Mutating a nanobody against a Parabasalia acetyltransferase

A proline flanked by arginines, where a strand gave way to a loop, marked the site that a nanobody was modelled to bind on a GNAT family acetyltransferase from Parabasalia. Every structure and binding outcome described here was predicted by computer, and none was measured.

Target sequence: MLRHLTVRPGRFSDGDFVKTQIIKLSLLAEGFKTMPKIRGIDETWKKIINDPKSPVFIAEENGKPVCACTTSLNYQLHRGGEVLYIQELSVDESARKSGAGKAILEALEKYCKEKGIVAIDLTQPPPKSGYDEIRNKFYQKNGYELTGMGRTKEFQHNFVFE

Starting nanobody, numbered sequentially rather than by an antibody scheme: EVQLVESGGGLVQAGGSLRLSCAASGSISNLYDEGWYRQAPGKQRVVVASIDTFFFTEYSNSVKGRFTISRDNAKNTVYLQMNSLKPEDTAVYYCWLQLRNDTKYWGQGTQVTVSS

In silico complex, binder last:
């Protein structure tokens, strides 16, 4: 039986699912040994929900959330328009290889086309595991090109453990 | 606060068409989705159609291909175009509007009656 995937906007009551997915993603992406907590995650979720420039995309399988994607919209002068930035994209382990990640990308692209958004951007952290290779291939297969390096200067470190 | 006003209901013969409107007034920020429920006499309310801010629509199986939901953002109005109406479509139709913060609003309903 083929799985039925749909994509919808996120809402406040998706918070437990989204926050759980983002914490799991952070464990993998940062190479942590134990599950982190994120100081400020609840207040940041409230800010995302109240910000029309922070759309959230939820993929569902048979009515159950299985993938979360947080985004932001920003203007870029050199692009001459608005760009959608993928902040986080996490497929729940129960739905890996279901096509949920691709369904999200298709929804983002449809959204961008309808809104006149000129590009989708994202930043991948440096490779730390085989998961990074799978993620890199995922974006490459879907037409996302490498365009440069990212740089970060951190002023607060909000990962906490216990 | 948001107020929803439905219009466009009435009596129509089977095979006919109606267009329902749901106009929203008041302060709307961060819309999540809108849609229509219907309730036939002695039955539970069931979702008929919805439209979200990503332009995705959903329809119940009983109305797919016959009903079309759409939105006019300039007028803060959602429409339900109902074609090829059947007596089974007879119900009170209610619109709803939900915000991203989960707040939900309902209209008072408009009667649709489809005669054989």
């Amino acid at each position: 039986m083929l799985r039925h995937l749909t994509v919808r906007p996120g809402r406040f009551s998706d918070g437990d699912f989204v926050k759980t997915q983002i914490i799991k993603l952070s464990l993998l992406a940062e190479g942590f040994k134990t599950m982190p907590k994120i100081r400020g995650i609840d207040e940041t979720w409230k800010k995302i929900i109240n910000d029309p420039k922070s759309p959230v995309f939820i993929a569902e399988e048979n009515g159950k959330p299985v993938c979360a994607c947080t985004t932001s919209l920003n203007y870029q002068l050199h692009r001459g328009g608005e760009v959608l930035y993928i902040q986080e994209l996490s497929v729940d382990e129960s739905a890996r290889k279901s096509g949920a990640g691709k369904a999200i990308l298709e929804a983002l692209e449809k959204y961008c086309k309808e809104k006149g958004i000129v590009a989708i951007d994202l930043t991948q952290p440096p490779p730390k595991s085989g998961y990074d290779e799978i993620r890199n291939k995922f974006y490459q297969k879907n037409g996302y090109e490498l365009t440069g390096m990212g740089r970060t200067k951190e002023f607060q470190h909000n990962f906490v453990f216990e | 606060e948001v107020q929803l006003v439905e219009s466009g209901g009435g009596l129509v013969q089977a095979g006919g068409s109606l267009r329902l409107s749901c106009a929203a007034s008041g302060s709307i920020s961060n819309l999540y989705d809108e849609g229509w429920y219907r309730q036939a006499p002695g039955k539970q309310r069931v979702v008929v159609a919805s439209i979200d801010t990503f332009f995705f629509t959903e329809y119940s199986n009983s109305v797919k291909g016959r009903f079309t939901i759409s939105r006019d953002n300039a007028k803060n109005t959602v429409y339900l175009q109902m074609n090829s109406l059947k007596p089974e479509d007879t119900a009170v139709y209610y619109c709803w509007l939900q915000l991203r913060n989960d707040t939900k609003y309902w209209g008072q309903g408009t009667q649709v009656t489809v005669s054989s």

In the nanobody's CDR1, Tyr32 lay across target Pro9, Gly10 and Arg11, while Asn30 hydrogen-bonded to the backbone of target Asn50. In CDR2, Asp52 and Phe54 also met the proline, and Phe55 and Phe56 reached a nearby target helix. In CDR3, Arg100 hydrogen-bonded to the target backbone, and Asp102 engaged target Arg11, Phe12 and Ser13. Each design was made from the best one so far, the current lead, and compared with it.

The first design changed binder Asp33, which had no steady contact with the target, to Ala. It came out ahead in the prediction and became the current lead. Alanine made no lasting contact either, and the salt bridge from binder Asp102 to target Arg11 disappeared, so the contacts did not explain the gain.

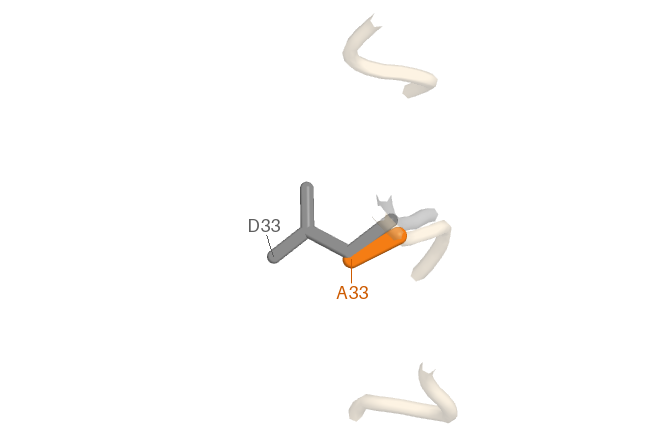
Binder Asp33 to Ala, with the old side chain gray and the new one orange; target residues, blue in close-ups, were too distant to draw. Only one of the repeated predictions is pictured each time, with dashes for its possible hydrogen bonds; the description keeps to bonds found in a majority of the models.

Binder Thr53, which only grazed target Pro9, was then mutated to Ser. The mutation was predicted to be beneficial and was kept. Serine, a methyl group smaller, brushed the proline just as lightly, leaving no evident reason at the interface.

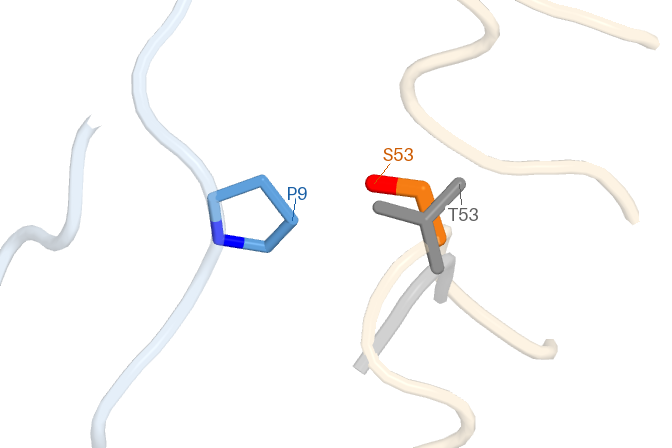
Binder Thr53 to Ser beside target Pro9.

The next design paired binder Phe56 to Gly with Lys104 to Glu. The phenylalanine had rested against target Val7 and Lys110, while the lysine had no regular partner. Together the mutations were expected to help, and both were carried forward. Neither new residue held a target contact, but hydrogen bonds appeared from binder Gln98 to target Arg11 and from binder Arg100 to the backbone of target Ile48. CDR3 may have settled more snugly, though neither mutation could be credited alone.

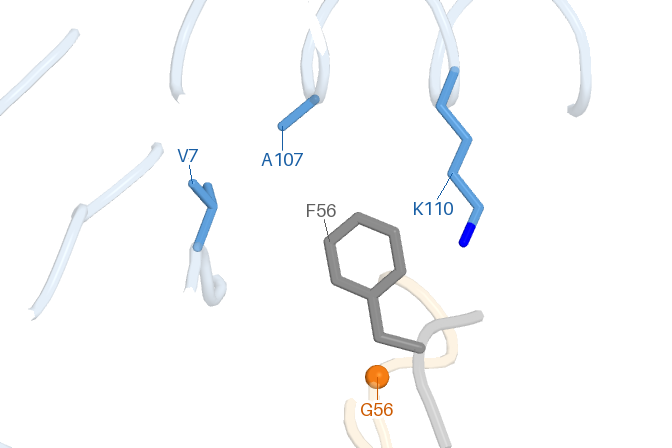
Binder Phe56 to Gly, with target Val7, Ala107 and Lys110.

Binder Tyr32 to Ile and Asp52 to Ile came next. Both original residues had leaned on target Pro9, with the tyrosine also covering Gly10 and Arg11. This design was predicted to bind far more weakly. Both isoleucines reached the proline, but Ile32 missed Gly10. Binder Phe54 left target Arg8, Pro9 and Phe57 for Lys115, suggesting that the branched side chains had unsettled the fit around the strand.

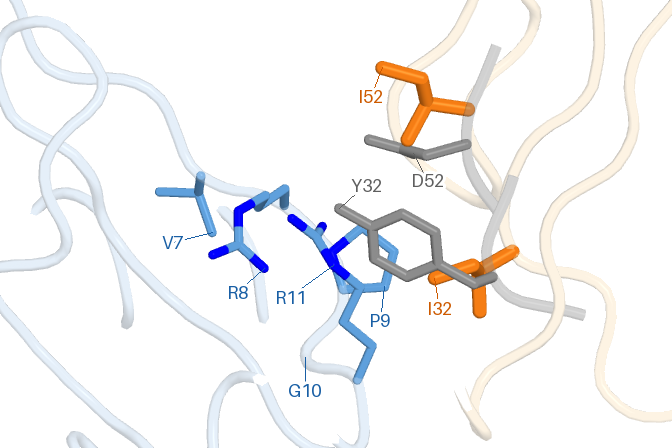
Binder Tyr32 to Ile and Asp52 to Ile along target Val7 through Arg11.

Binder Arg100 was mutated to Tyr. The arginine had lain against target Ile49, paired its backbone with that of Phe12, and hydrogen-bonded to the backbones of target Ile48, Asp51 and Ser54. The prediction put this design behind. Tyrosine preserved the Ile49 and Phe12 contacts and added target Gly10, but lost the other hydrogen bonds. A phenol probably could not replace a guanidinium group, which can donate to several carbonyls at once.

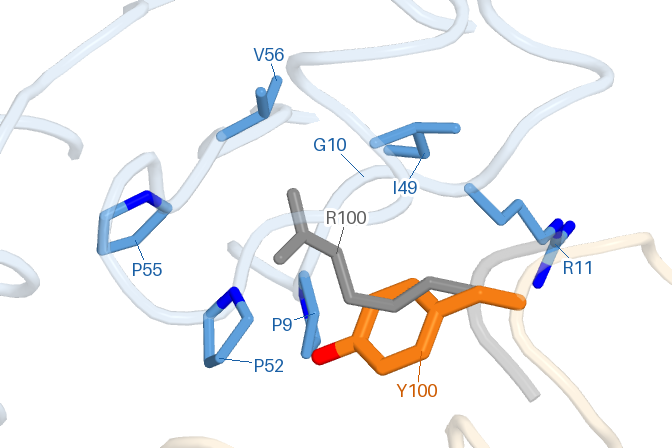
Binder Arg100 to Tyr among target residues including Gly10, Ile49 and Pro52.

Another design took binder Asp102 to Leu. The aspartate had nestled against target Phe12 and Ser13, hydrogen-bonding to the serine's backbone and side chain. The mutation was predicted to be highly deleterious. The nanobody could no longer be placed reliably on the target, plausibly because leucine's side chain, though similar in shape, cannot accept hydrogen bonds.

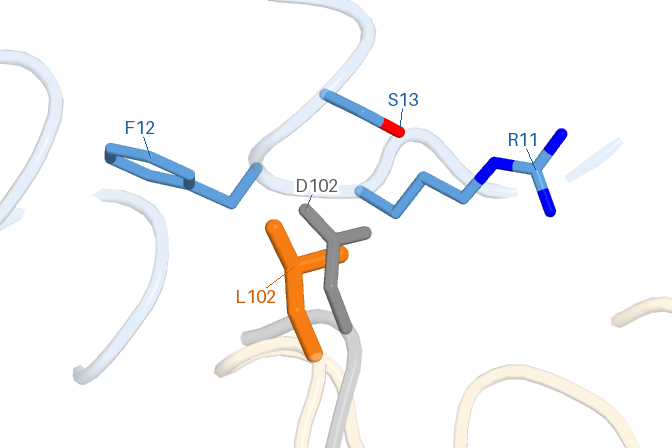
Binder Asp102 to Leu, overlaid on the earlier design's pose, with target Arg11, Phe12 and Ser13.

Binder Tyr32 to Phe was combined with Asn101 to His. The tyrosine had spanned target Pro9 through Arg11, and the asparagine had skimmed target Phe12, Ile49 and Asn50. The pair was expected to hurt. Phenylalanine covered the same residues as tyrosine, and histidine pressed against Ile49, so the contacts offered no clear cause. Either the missing hydroxyl or the bulkier histidine could have been responsible.

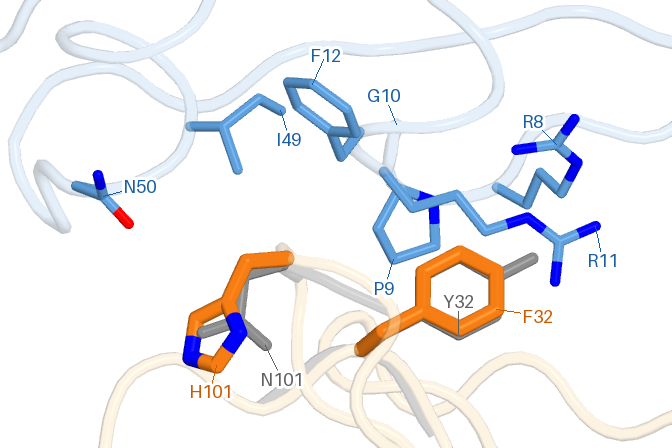
Binder Tyr32 to Phe and Asn101 to His, with target Arg8 through Phe12, Ile49 and Asn50.

The following design made binder mutations Tyr32 to Ala, Ser53 to Gly and Asn101 to Asp. These replaced the ring over target Pro9 through Arg11 and two residues with only glancing contacts. It came out behind in the prediction. Ala32 reached only Arg11, while the other two positions stayed peripheral. Lost cover over the proline was a plausible cause, though it was not isolated.

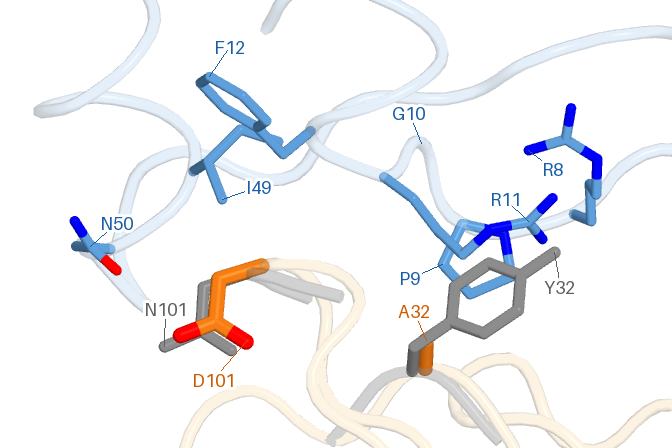
Binder Tyr32 to Ala and Asn101 to Asp near target Pro9, Arg11, Phe12 and Ile49.

Binder Asn30 to Tyr, Arg100 to Lys and Asp102 to Tyr were tried together. Each old residue had hydrogen-bonded to the target backbone: Asn30 at Asn50, Arg100 at Phe12, Ile48, Asp51 and Ser54, and Asp102 at Ser13. The combination was predicted to be very harmful. No dependable binding arrangement emerged, perhaps because several polar anchors had been altered at once.

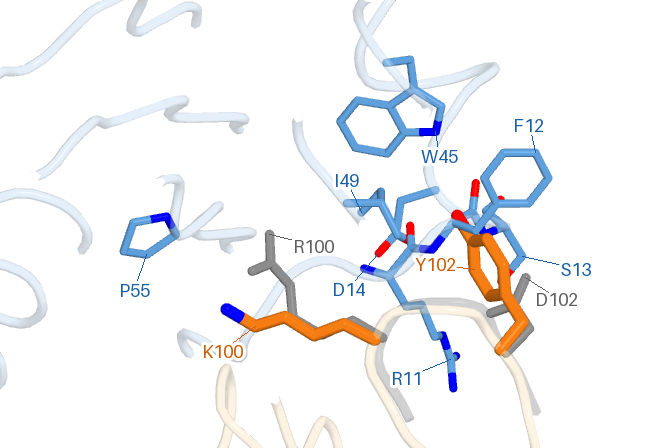
Binder Arg100 to Lys and Asp102 to Tyr, placed on the earlier design's pose, near target Phe12, Ser13 and Ile49.

Binder Asp52, which sat against target Pro9, was next changed to Glu. Weaker binding was predicted. Glutamate still met the proline and binder Phe55 gained contacts, but binder Tyr32, Phe54 and Gln98 lost their hold on target Gly10, Arg8 and Arg11, respectively. With the charge unchanged, the extra length probably nudged the interface out of register.

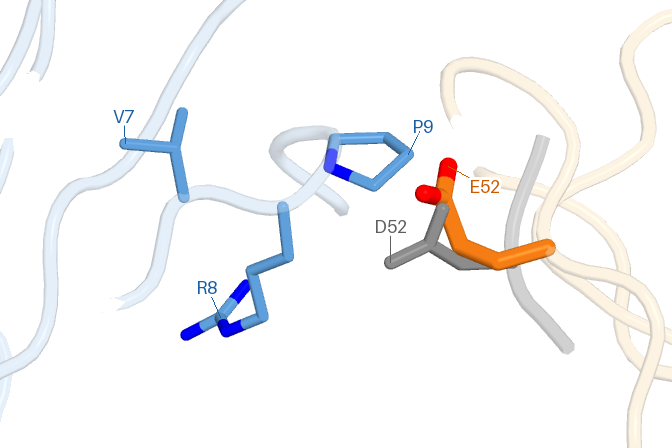
Binder Asp52 to Glu beside target Val7, Arg8 and Pro9.

Binder Tyr32 to Gly removed the side chain lying over target Pro9, Gly10 and Arg11. This design fell far behind in the prediction. Glycine scarcely reached the proline, while binder Gln98 lost its hydrogen bond to target Arg11 and binder Asp102 slipped off target Phe12. The ring therefore seemed both to supply contact surface and to steady CDR3.

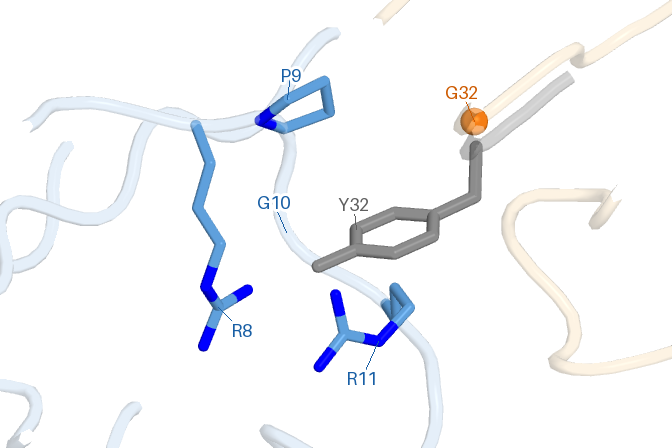
Binder Tyr32 to Gly, with target Arg8 through Arg11.

Binder Asp102, the partner of target Phe12 and Ser13, was then mutated to His. This was expected to hurt badly, and the modelling gave no trustworthy placement. Histidine can form hydrogen bonds, so polarity alone appeared insufficient; the serine's backbone and hydroxyl probably suited a compact, negatively charged acceptor.

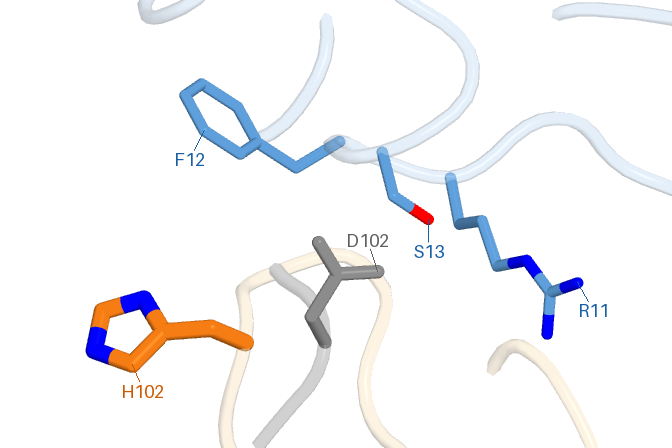
Binder Asp102 to His, superimposed on the earlier design's pose, with target Arg11, Phe12 and Ser13.

Binder Tyr32 to Trp and Asp52 to Arg replaced two residues that had rested on target Pro9. The design was predicted to bind much more weakly. Tryptophan contacted target Arg8, Pro9 and Arg11 and hydrogen-bonded to the proline's backbone, but Arg52 brought its positive charge close to target Arg8. Binder Phe54 also lost target Arg8 and Pro9. Repulsion and crowding were both plausible causes.

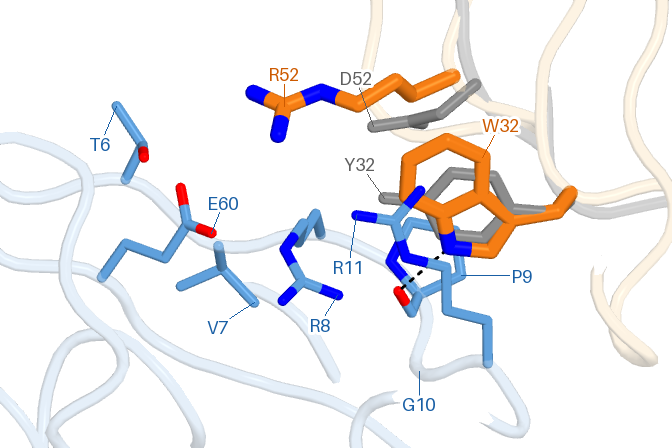
Binder Tyr32 to Trp and Asp52 to Arg, with target Thr6 through Arg11 and Glu60.

The next design combined binder Ile28 to Thr, Phe55 to Gly and Asn101 to Ser. The isoleucine had no stable target contact, the phenylalanine by now only brushed target Glu114, and the asparagine grazed target Phe12, Ile49 and Asn50. Predicted to bind more tightly, this design became the current lead. Thr28 and Gly55 made no lasting contacts, and Ser101 kept the same faint ones. Trimming little-used side chains may have eased the fit, but the contacts did not show how.

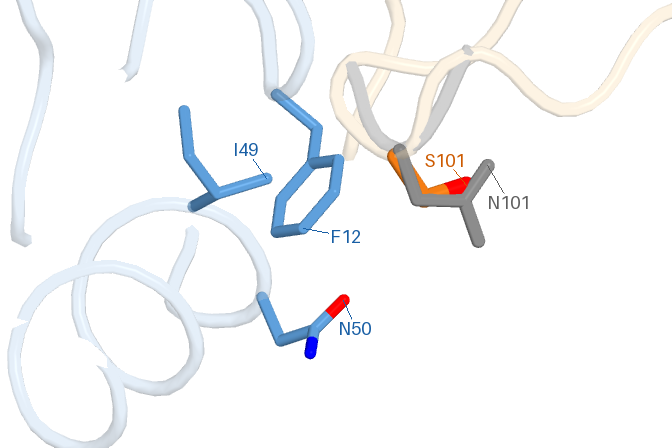
Binder Asn101 to Ser facing target Phe12, Ile49 and Asn50.

Binder Thr28, without a steady target partner, was then returned to Ile, while Ser101, lightly touching target Phe12, Ile49 and Asn50, went to Thr. The pair was predicted to be neutral, and the current lead stayed. Contacts were unchanged, suggesting some tolerance at both positions.

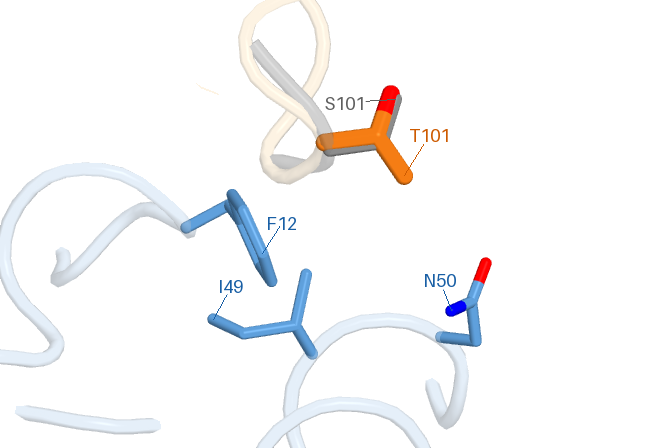
Binder Ser101 to Thr facing target Phe12, Ile49 and Asn50.

The best design overall carried Ile28 to Thr, Asp33 to Ala, Thr53 to Ser, Phe55 to Gly, Phe56 to Gly, Asn101 to Ser and Lys104 to Glu. It came out far ahead of the starting nanobody in the prediction, with a confidently modelled interface.

Final sequence: EVQLVESGGGLVQAGGSLRLSCAASGSTSNLYAEGWYRQAPGKQRVVVASIDSFGGTEYSNSVKGRFTISRDNAKNTVYLQMNSLKPEDTAVYYCWLQLRSDTEYWGQGTQVTVSS

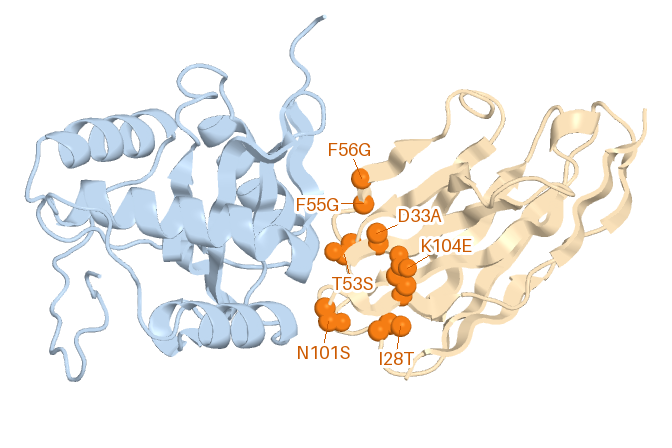
The final complex, with the target pale blue, the binder pale orange and side chains that differed from the start as orange spheres.

The predictions favored a binder that covered target Pro9 and hydrogen-bonded to the nearby backbone. The cover came from a tyrosine at binder position 32, a short aspartate at 52 and the ring of Phe54, which was never mutated and lay against target Arg8, Pro9, Phe57 and Tyr111. For the hydrogen bonds, the predictions preferred arginine at binder position 100, reaching target Ile48, Asp51 and Ser54, and especially aspartate at 102, gripping target Ser13. Binder Asn30 and Gln98 added bonds to the target's Ile49 backbone and Arg11, respectively.

The predictions argued against stripping the ring from binder position 32, lengthening 52, or replacing 100 or 102, and, less directly, against positive charge near target Arg8. The predicted gains came from leaving that core intact and changing its surroundings, mostly to smaller side chains.